Student: The target is L-2-amino-thiazoline-4-carboxylic acid hydrolase from Bacillota.

Target sequence: MELEQKIKMLQVIYAGALADSVLRMGKEGILEKVALEKREEQMHTGKYRASQFGIDKPEDVFLVLSELFGCANWSVNSDNEGLKAEATKCMLCALAKKIGAQSPCNIFCLDPMEGMIRGLNPDINFEVTETLWSGQKCKVNVLNKK

Starting minibinder sequence: GDESEDEILEDLKEDYGDLSDVFSDEELKFLIEEFPDKDDPSFYVLMAITLKYFFGFDDPEFLVEIIAEYF

Here is the predicted structure of the unmutated complex.
């Protein structure tokens, strides 16, 4: 198996494993509790995590994860007010919906990204306005509080 | 073609062994048929097998849709 195929296979395994994990945590009634515990950890470790990926800027949190994990097609636009990120498809969401899981979005996607972005710049608002779980796309605004 | 699908199926069985506990031969032929224009259709069938075997995604039509959309 060539390197490109190995990467695609790992991306499929990653999305499948996370969808299955959300399903099983939901069935045990622990998903929300686990998600809150992980969020707390990620808010404290986000700068370190971003450094491990070589990420120095908030926009690269979306772009590097999009390339590495391959499940969502994040795009980022900057304007006078800040950064707007959107994704119109997400394999993790599609797989989780298919097996009747609860939402994977906070525990495995949005909270880790927020943790890294806040770690890079503590003075931001990270605002999720829409997700593919309940809407037509994922939309995140990363705006300075100034 | 027809012989191409049978050859791909035999190659999968040669490389990965008996797949009947994951998909029937008819399901495997369906998966092979739905990826006829890919450079390596057996690779995409292997993705479908992986999703079913490890994570229980057992709907061949859904697997074709999701794999085709992202790969």
């Amino acid at each position: 198996m060539e390197l490109e195929q190995k990467i695609k296979m790992l991306q499929v395994i990653y999305a499948g494993a996370l969808a299955d994990s959300v399903l099983r945590m939901g069935k045990e009634g622990i998903l929300e509790k686990v998600a809150l515990e992980k969020r707390e950890e990620q808010m404290h470790t986000g700068k370190y995590r971003a450094s491990q990926f070589g990420i120095d800027k908030p926009e690269d949190v979306f772009l590097v994860l999009s390339e590495l994990f391959g499940c969502a097609n994040w795009s980022v636009n900057s304007d006078n007010e800040g950064l707007k990120a959107e994704a119109t498809k997400c394999m993790l969401c599609a797989l989780a919906k298919k097996i009747g899981a609860q939402s994977p979005c906070n525990i495995f996607c949005l909270d880790p990204m927020e943790g890294m972005i806040r770690g890079l710049n503590p003075d931001i608002n990270f605002e999720v306005t829409e997700t593919l779980w309940s809407g037509q796309k994922c939309k995140v605004n990363v705006l300075n509080k100034k | 073609g027809d012989e191409s699908e049978d050859e791909i199926l035999e190659d999968l069985k040669e490389d990965y062994g008996d797949l009947s506990d994951v998909f029937s031969d008819e399901e495997l032929k369906f998966l092979i048929e739905e990826f006829p224009d890919k450079d390596d259709p057996s690779f995409y069938v292997l993705m479908a097998i992986t999703l079913k075997y490890f994570f229980g995604f057992d709907d061949p039509e859904f697997l074709v849709e999701i794999i085709a959309e992202y790969f």

Tutor: All structures and binding effects here are computed predictions, not experimental findings.

Student: The binder's Y70 lies against target K89, C90 and M91, hydrogen bonding to the backbone of C90 and M91. If we swap in Y70F, does the binder hold on any differently?

Tutor: Yes, it is predicted to hold on better. F70 loses the hydrogen bonds but keeps those neighbours and adds target C71. Perhaps the hydroxyl costs more to bury than its bonds repay. This mutant becomes the parent, the design that further substitutions are made on and compared with.

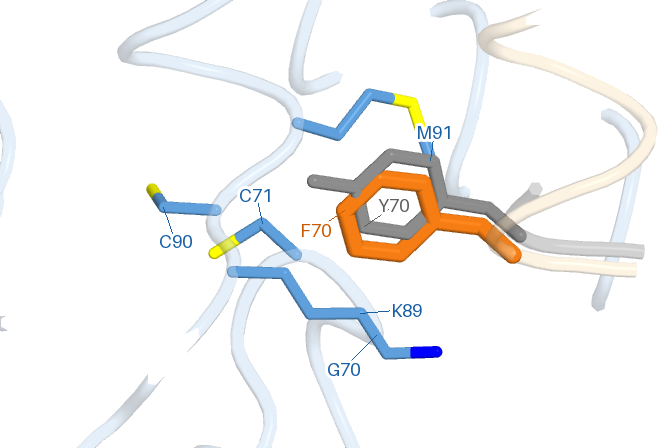
Y70F, with the old side chain in gray, the new one in orange, and target C71, K89, C90 and M91 in blue. In every panel, a dashed line is a polar contact in that particular model; the text counts only contacts that most of the models share.

Student: Binder M47, in helix 3, touches target K8, M9 and V12. Would M47Q be a step backward?

Tutor: Yes, predicted binding worsens greatly. Q47 keeps only V12, and binder F43 and T50 also lose target M9. A polar amide probably suits this greasy stretch of helix poorly.

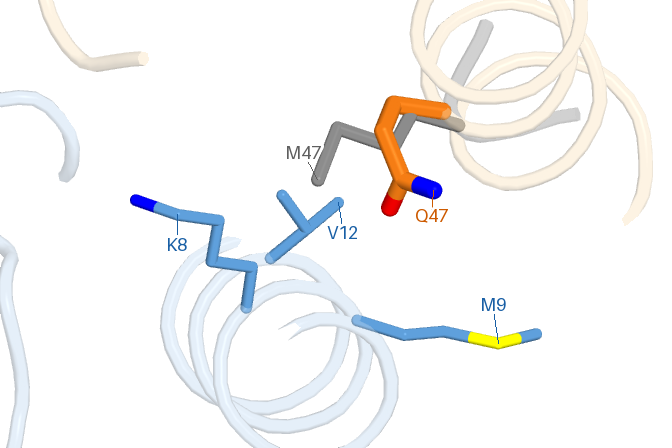
M47Q beside target K8, M9 and V12.

Student: Binder F62 rests on target L95 and K98, and the terminal F71 on target K8, V12 and M91. Would F62D/F71Y disrupt binding?

Tutor: Yes, modelled binding suffers. Y71 keeps the same neighbours, while D62 loses L95 and forms a salt bridge with K98. That lysine also pairs with binder E65 and leaves binder F57 and D59. Losing the ring at 62 may be the cost, but this pair cannot separate the substitutions.

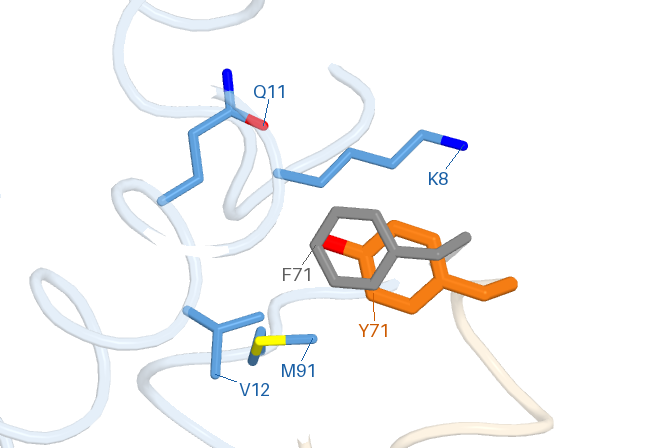
F71Y beside target K8, Q11, V12 and M91.

Student: Binder L46, in helix 3, leans on target M9. Does L46D weaken or strengthen the association?

Tutor: It weakens it in the prediction. D46 hardly reaches M9, and a short, charged side chain is probably a poor partner for methionine.

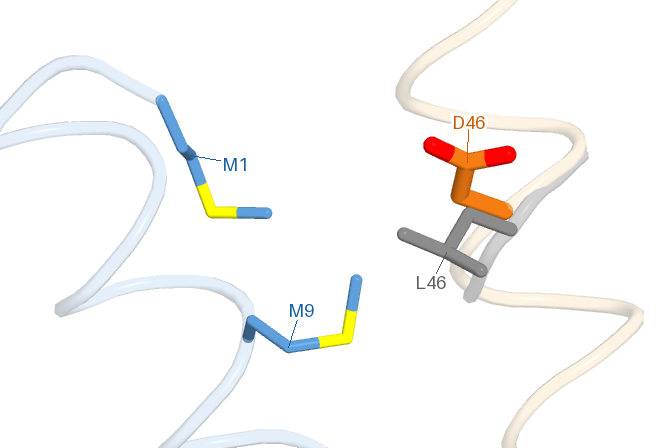
L46D near target M1 and M9.

Student: The binder's loop residue F57 contacts target L95, K98 and I99. True or false: F57L strengthens binding.

Tutor: False; predicted binding gets weaker. L57 retains K98 and I99 but loses L95. Leucine is still hydrophobic, but apparently too small to span this patch.

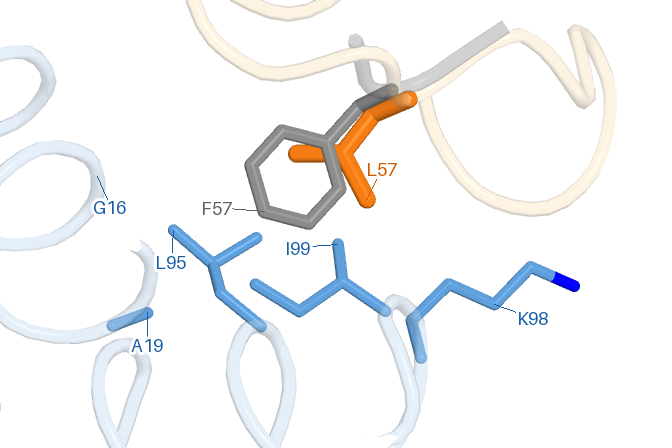
F57L with target L95, K98 and I99.

Student: Back to binder F62, in helix 4 against target L95 and K98. Is F62G expected to increase affinity?

Tutor: No, a decrease is expected. G62 only grazes K98. Nearby packing shifts, with binder I66 trading target M91 for A94 and binder F70 losing target C71. Glycine likely leaves a gap, and may also loosen the helix.

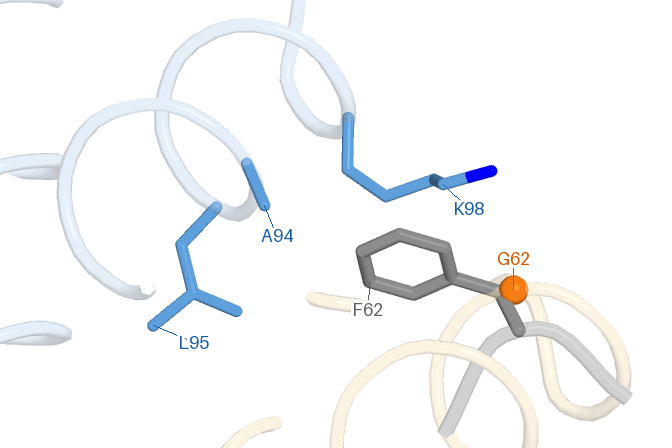
F62G beside target A94, L95 and K98.

Student: Binder E69, in helix 4, touches target K89 and makes a backbone hydrogen bond to it. Does E69I change the binder's hold?

Tutor: Yes, it is predicted to lose some hold. I69 keeps the same interactions with K89, though binder F70 loses target C71. The contacts explain little, but a negative charge near that lysine may help.

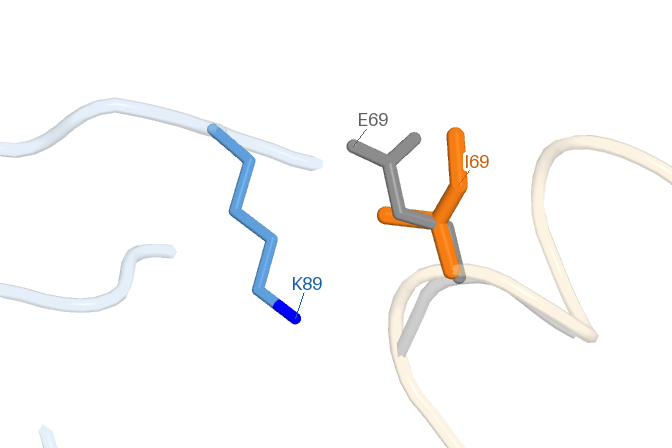
E69I next to target K89.

Student: Binder T50, in helix 3, meets target M9 and I13, while binder I66, in helix 4, meets target M91. Would T50V/I66F be a step backward?

Tutor: No, the predictions make it a step forward. V50 keeps M9 and I13, and F66 covers target A94 and L95 as well as M91, although binder F70 loses target C71. Removing a hydroxyl from a nonpolar patch could help, as could the broader ring, but neither can be credited alone. The parent now carries T50V/I66F/Y70F.

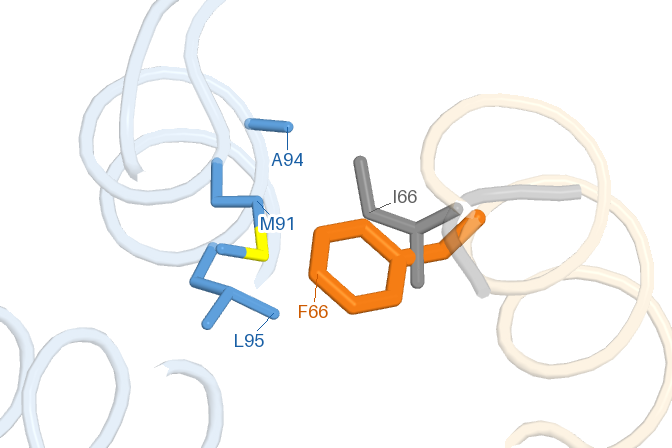
I66F with target M91, A94 and L95.

Student: Binder L46 still sits against target M9. Would L46E disrupt binding?

Tutor: Yes, computed binding is poorer. E46 merely brushes target M1 and M9, and a new hydrogen bond from binder Y44 to target K8 does not compensate. Both acidic replacements fare worse, suggesting that M9 needs a nonpolar partner here.

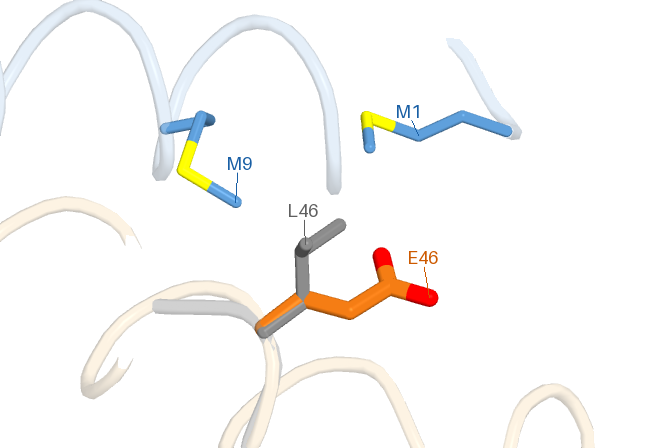
L46E near target M1 and M9.

Student: Binder F70 lies over target K89, C90 and M91. Does F70S weaken or strengthen the association?

Tutor: It is predicted to weaken it severely. No reliable bound arrangement emerges, so there are no new contacts to interpret. Since tyrosine and phenylalanine both support a complex, the large ring probably acts as an anchor.

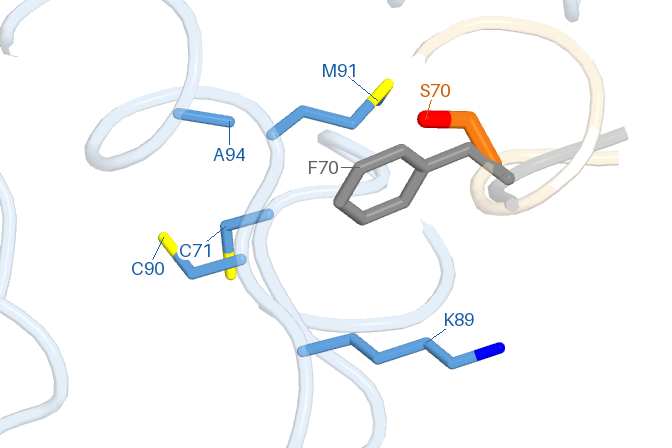
F70S with target C71, K89, C90, M91 and A94.

Student: Take binder F62 again, on target L95 and K98. True or false: F62A strengthens binding.

Tutor: False; modelled binding gets much weaker. A62 has no lasting contact with the target, and binder L46, V50 and F55 lose target M9, I13 and A17, respectively. Alanine suits helices, so the missing ring is the likelier cause, with effects that spread to helix 3.

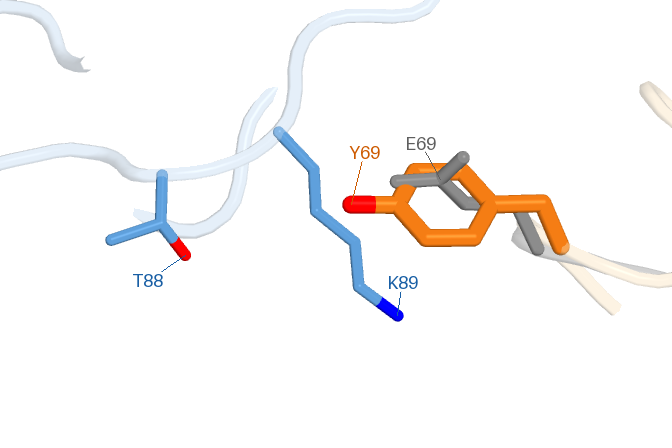
E69Y is the substitution in this view, with target T88 and K89.

Student: Binder E69 has its packing and backbone hydrogen bond with target K89. Is E69Y expected to increase affinity?

Tutor: No, a decrease is expected. Y69 preserves those interactions, and binder F70 gains target A94, so the contacts do not explain the drop. Like isoleucine, tyrosine removes a negative charge near K89, which may matter even though no salt bridge is modelled there.

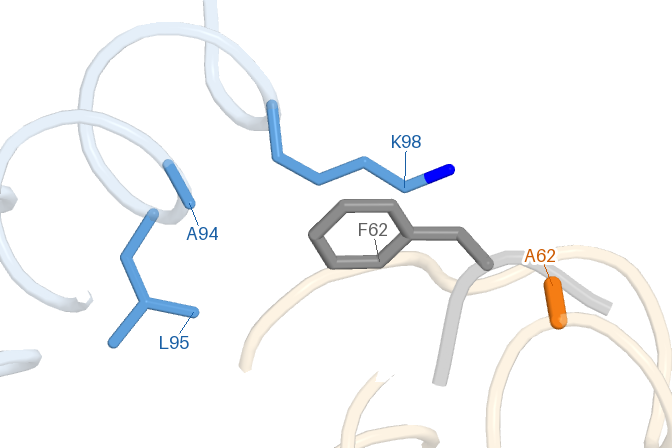
F62A is the substitution in this view, with target A94, L95 and K98.

Student: With binder F62 still against target L95 and K98, does F62D on its own change the hold?

Tutor: Yes, the predicted hold is far weaker. D62 forms a salt bridge with K98 but loses L95. Binder F55 moves onto L95 and off target I13 and A17, and binder V50 also loses I13. A charge pair seems unable to replace the ring's packing.

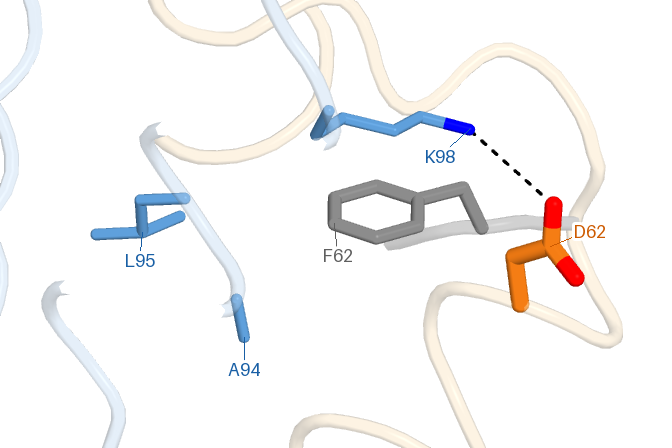
F62D beside target A94, L95 and K98.

Student: Binder L51, in helix 3, touches target V12. Would L51R be a step backward?

Tutor: Yes, a large one for predicted binding, and the binder can no longer be placed with confidence. Arginine probably forces a long, charged side chain into a tight hydrophobic space.

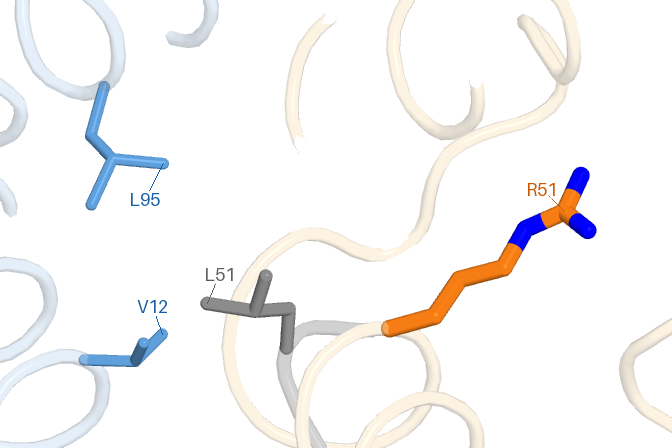
L51R with target V12 and L95.

Student: Binder P36, in helix 2, makes no consistent contact with the target. Would P36Y disrupt binding?

Tutor: No, it enhances predicted binding. Y36 makes no consistent contact either, so the interface offers no explanation. Replacing proline might steady the binder's own helix. P36Y joins the parent.

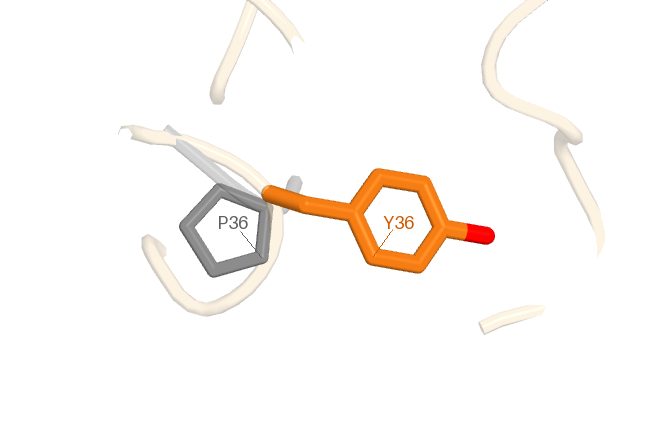
P36Y, with no target residue close enough to be drawn.

Student: Binder F57 contacts target L95, K98 and I99, and binder F66 contacts target M91, A94 and L95. Does F57Y/F66I weaken or strengthen the association?

Tutor: Neither; it is predicted to stay about the same. Y57 keeps its neighbours and adds a hydrogen bond to the backbone of L95, while I66 loses L95. A gain may offset a loss, or both substitutions may matter little. The parent stays as it is.

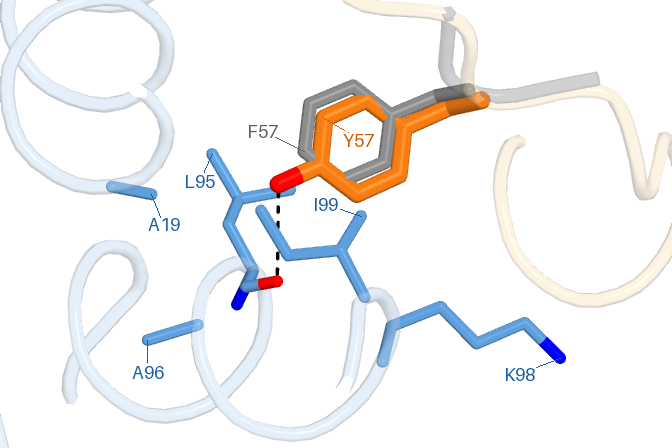
F57Y with target L95, A96, K98 and I99.

Student: Binder I67 has no stable target contact, while binder F71 touches target K8, V12 and M91. True or false: I67M/F71N strengthens binding.

Tutor: False; computed binding gets weaker. N71 touches and hydrogen bonds to K8 but gives up V12 and M91, and binder M47 loses K8. M67 still does not engage the target. The lost ring is a plausible cause, though I67M could contribute through the binder's fold.

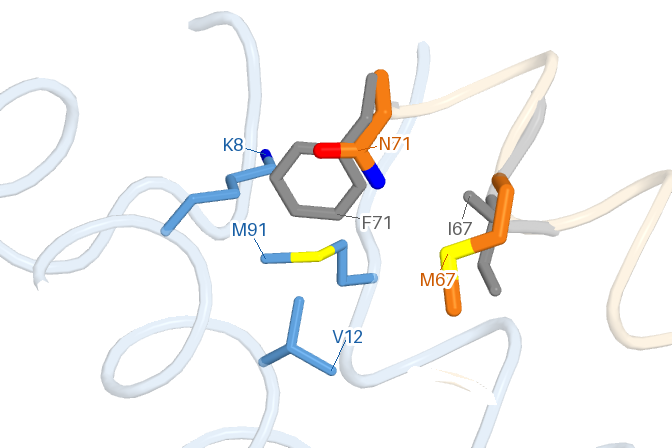
I67M/F71N with target K8, V12 and M91.

Student: Binder Y44, in helix 3, only skims target K8. Is Y44I expected to increase affinity?

Tutor: No, a large decrease is expected, with no trustworthy model of the complex. So slight a contact does not account for that. The tyrosine may support the binder's fold or position helix 3.

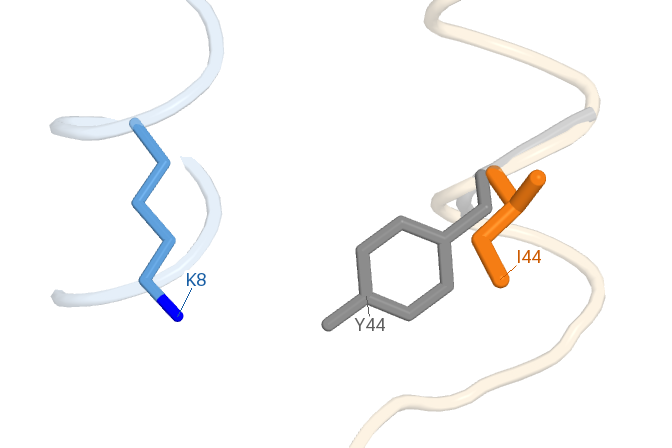
Y44I near target K8.

Student: Which design comes out best overall?

Tutor: The one carrying P36Y/T50V/I66F/Y70F. It is predicted to bind far better than the start, with a confidently modelled interface.

Final sequence: GDESEDEILEDLKEDYGDLSDVFSDEELKFLIEEFYDKDDPSFYVLMAIVLKYFFGFDDPEFLVEFIAEFF

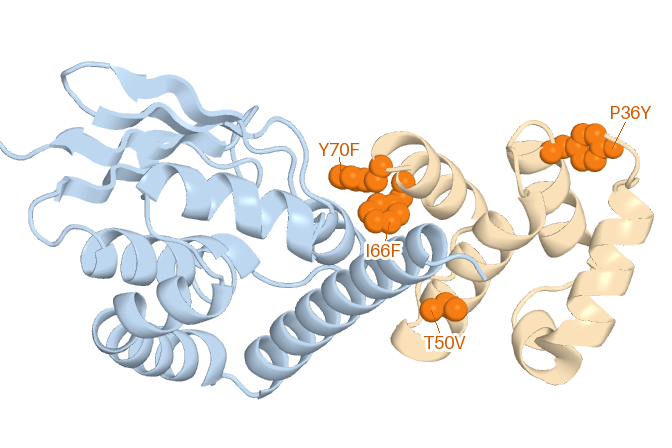
The final complex, with the target in pale blue, the binder in pale orange and the side chains that differ from the start as orange spheres.

Student: What does this target want from a binder?

Tutor: The predictions favor a broad hydrophobic face. On binder helix 3, F43, L46, M47, V50, L51 and F55 cover the target helix bearing M9, V12 and I13. They favor nonpolar side chains at 46, 47 and 51, where every polar or charged replacement tried does worse.

They also favor aromatic rings at binder 57 and 62, against target L95 and K98, and at 70, against target K89 to M91, where phenylalanine beats tyrosine. Binder V50 and F66 are favored as a pair, and the case for F71, spanning target V12 and M91, also rests on paired substitutions. Among polar contacts, binder D40 bonds to target Q5 and binder D59 to target K98, both untested, while glutamate is preferred at binder 69 beside target K89.

The predictions argue against shrinking the rings or trading their packing for a salt bridge or hydrogen bond. They also favor tyrosine at binder 36 and 44, so a position with little target contact should not be assumed free to change.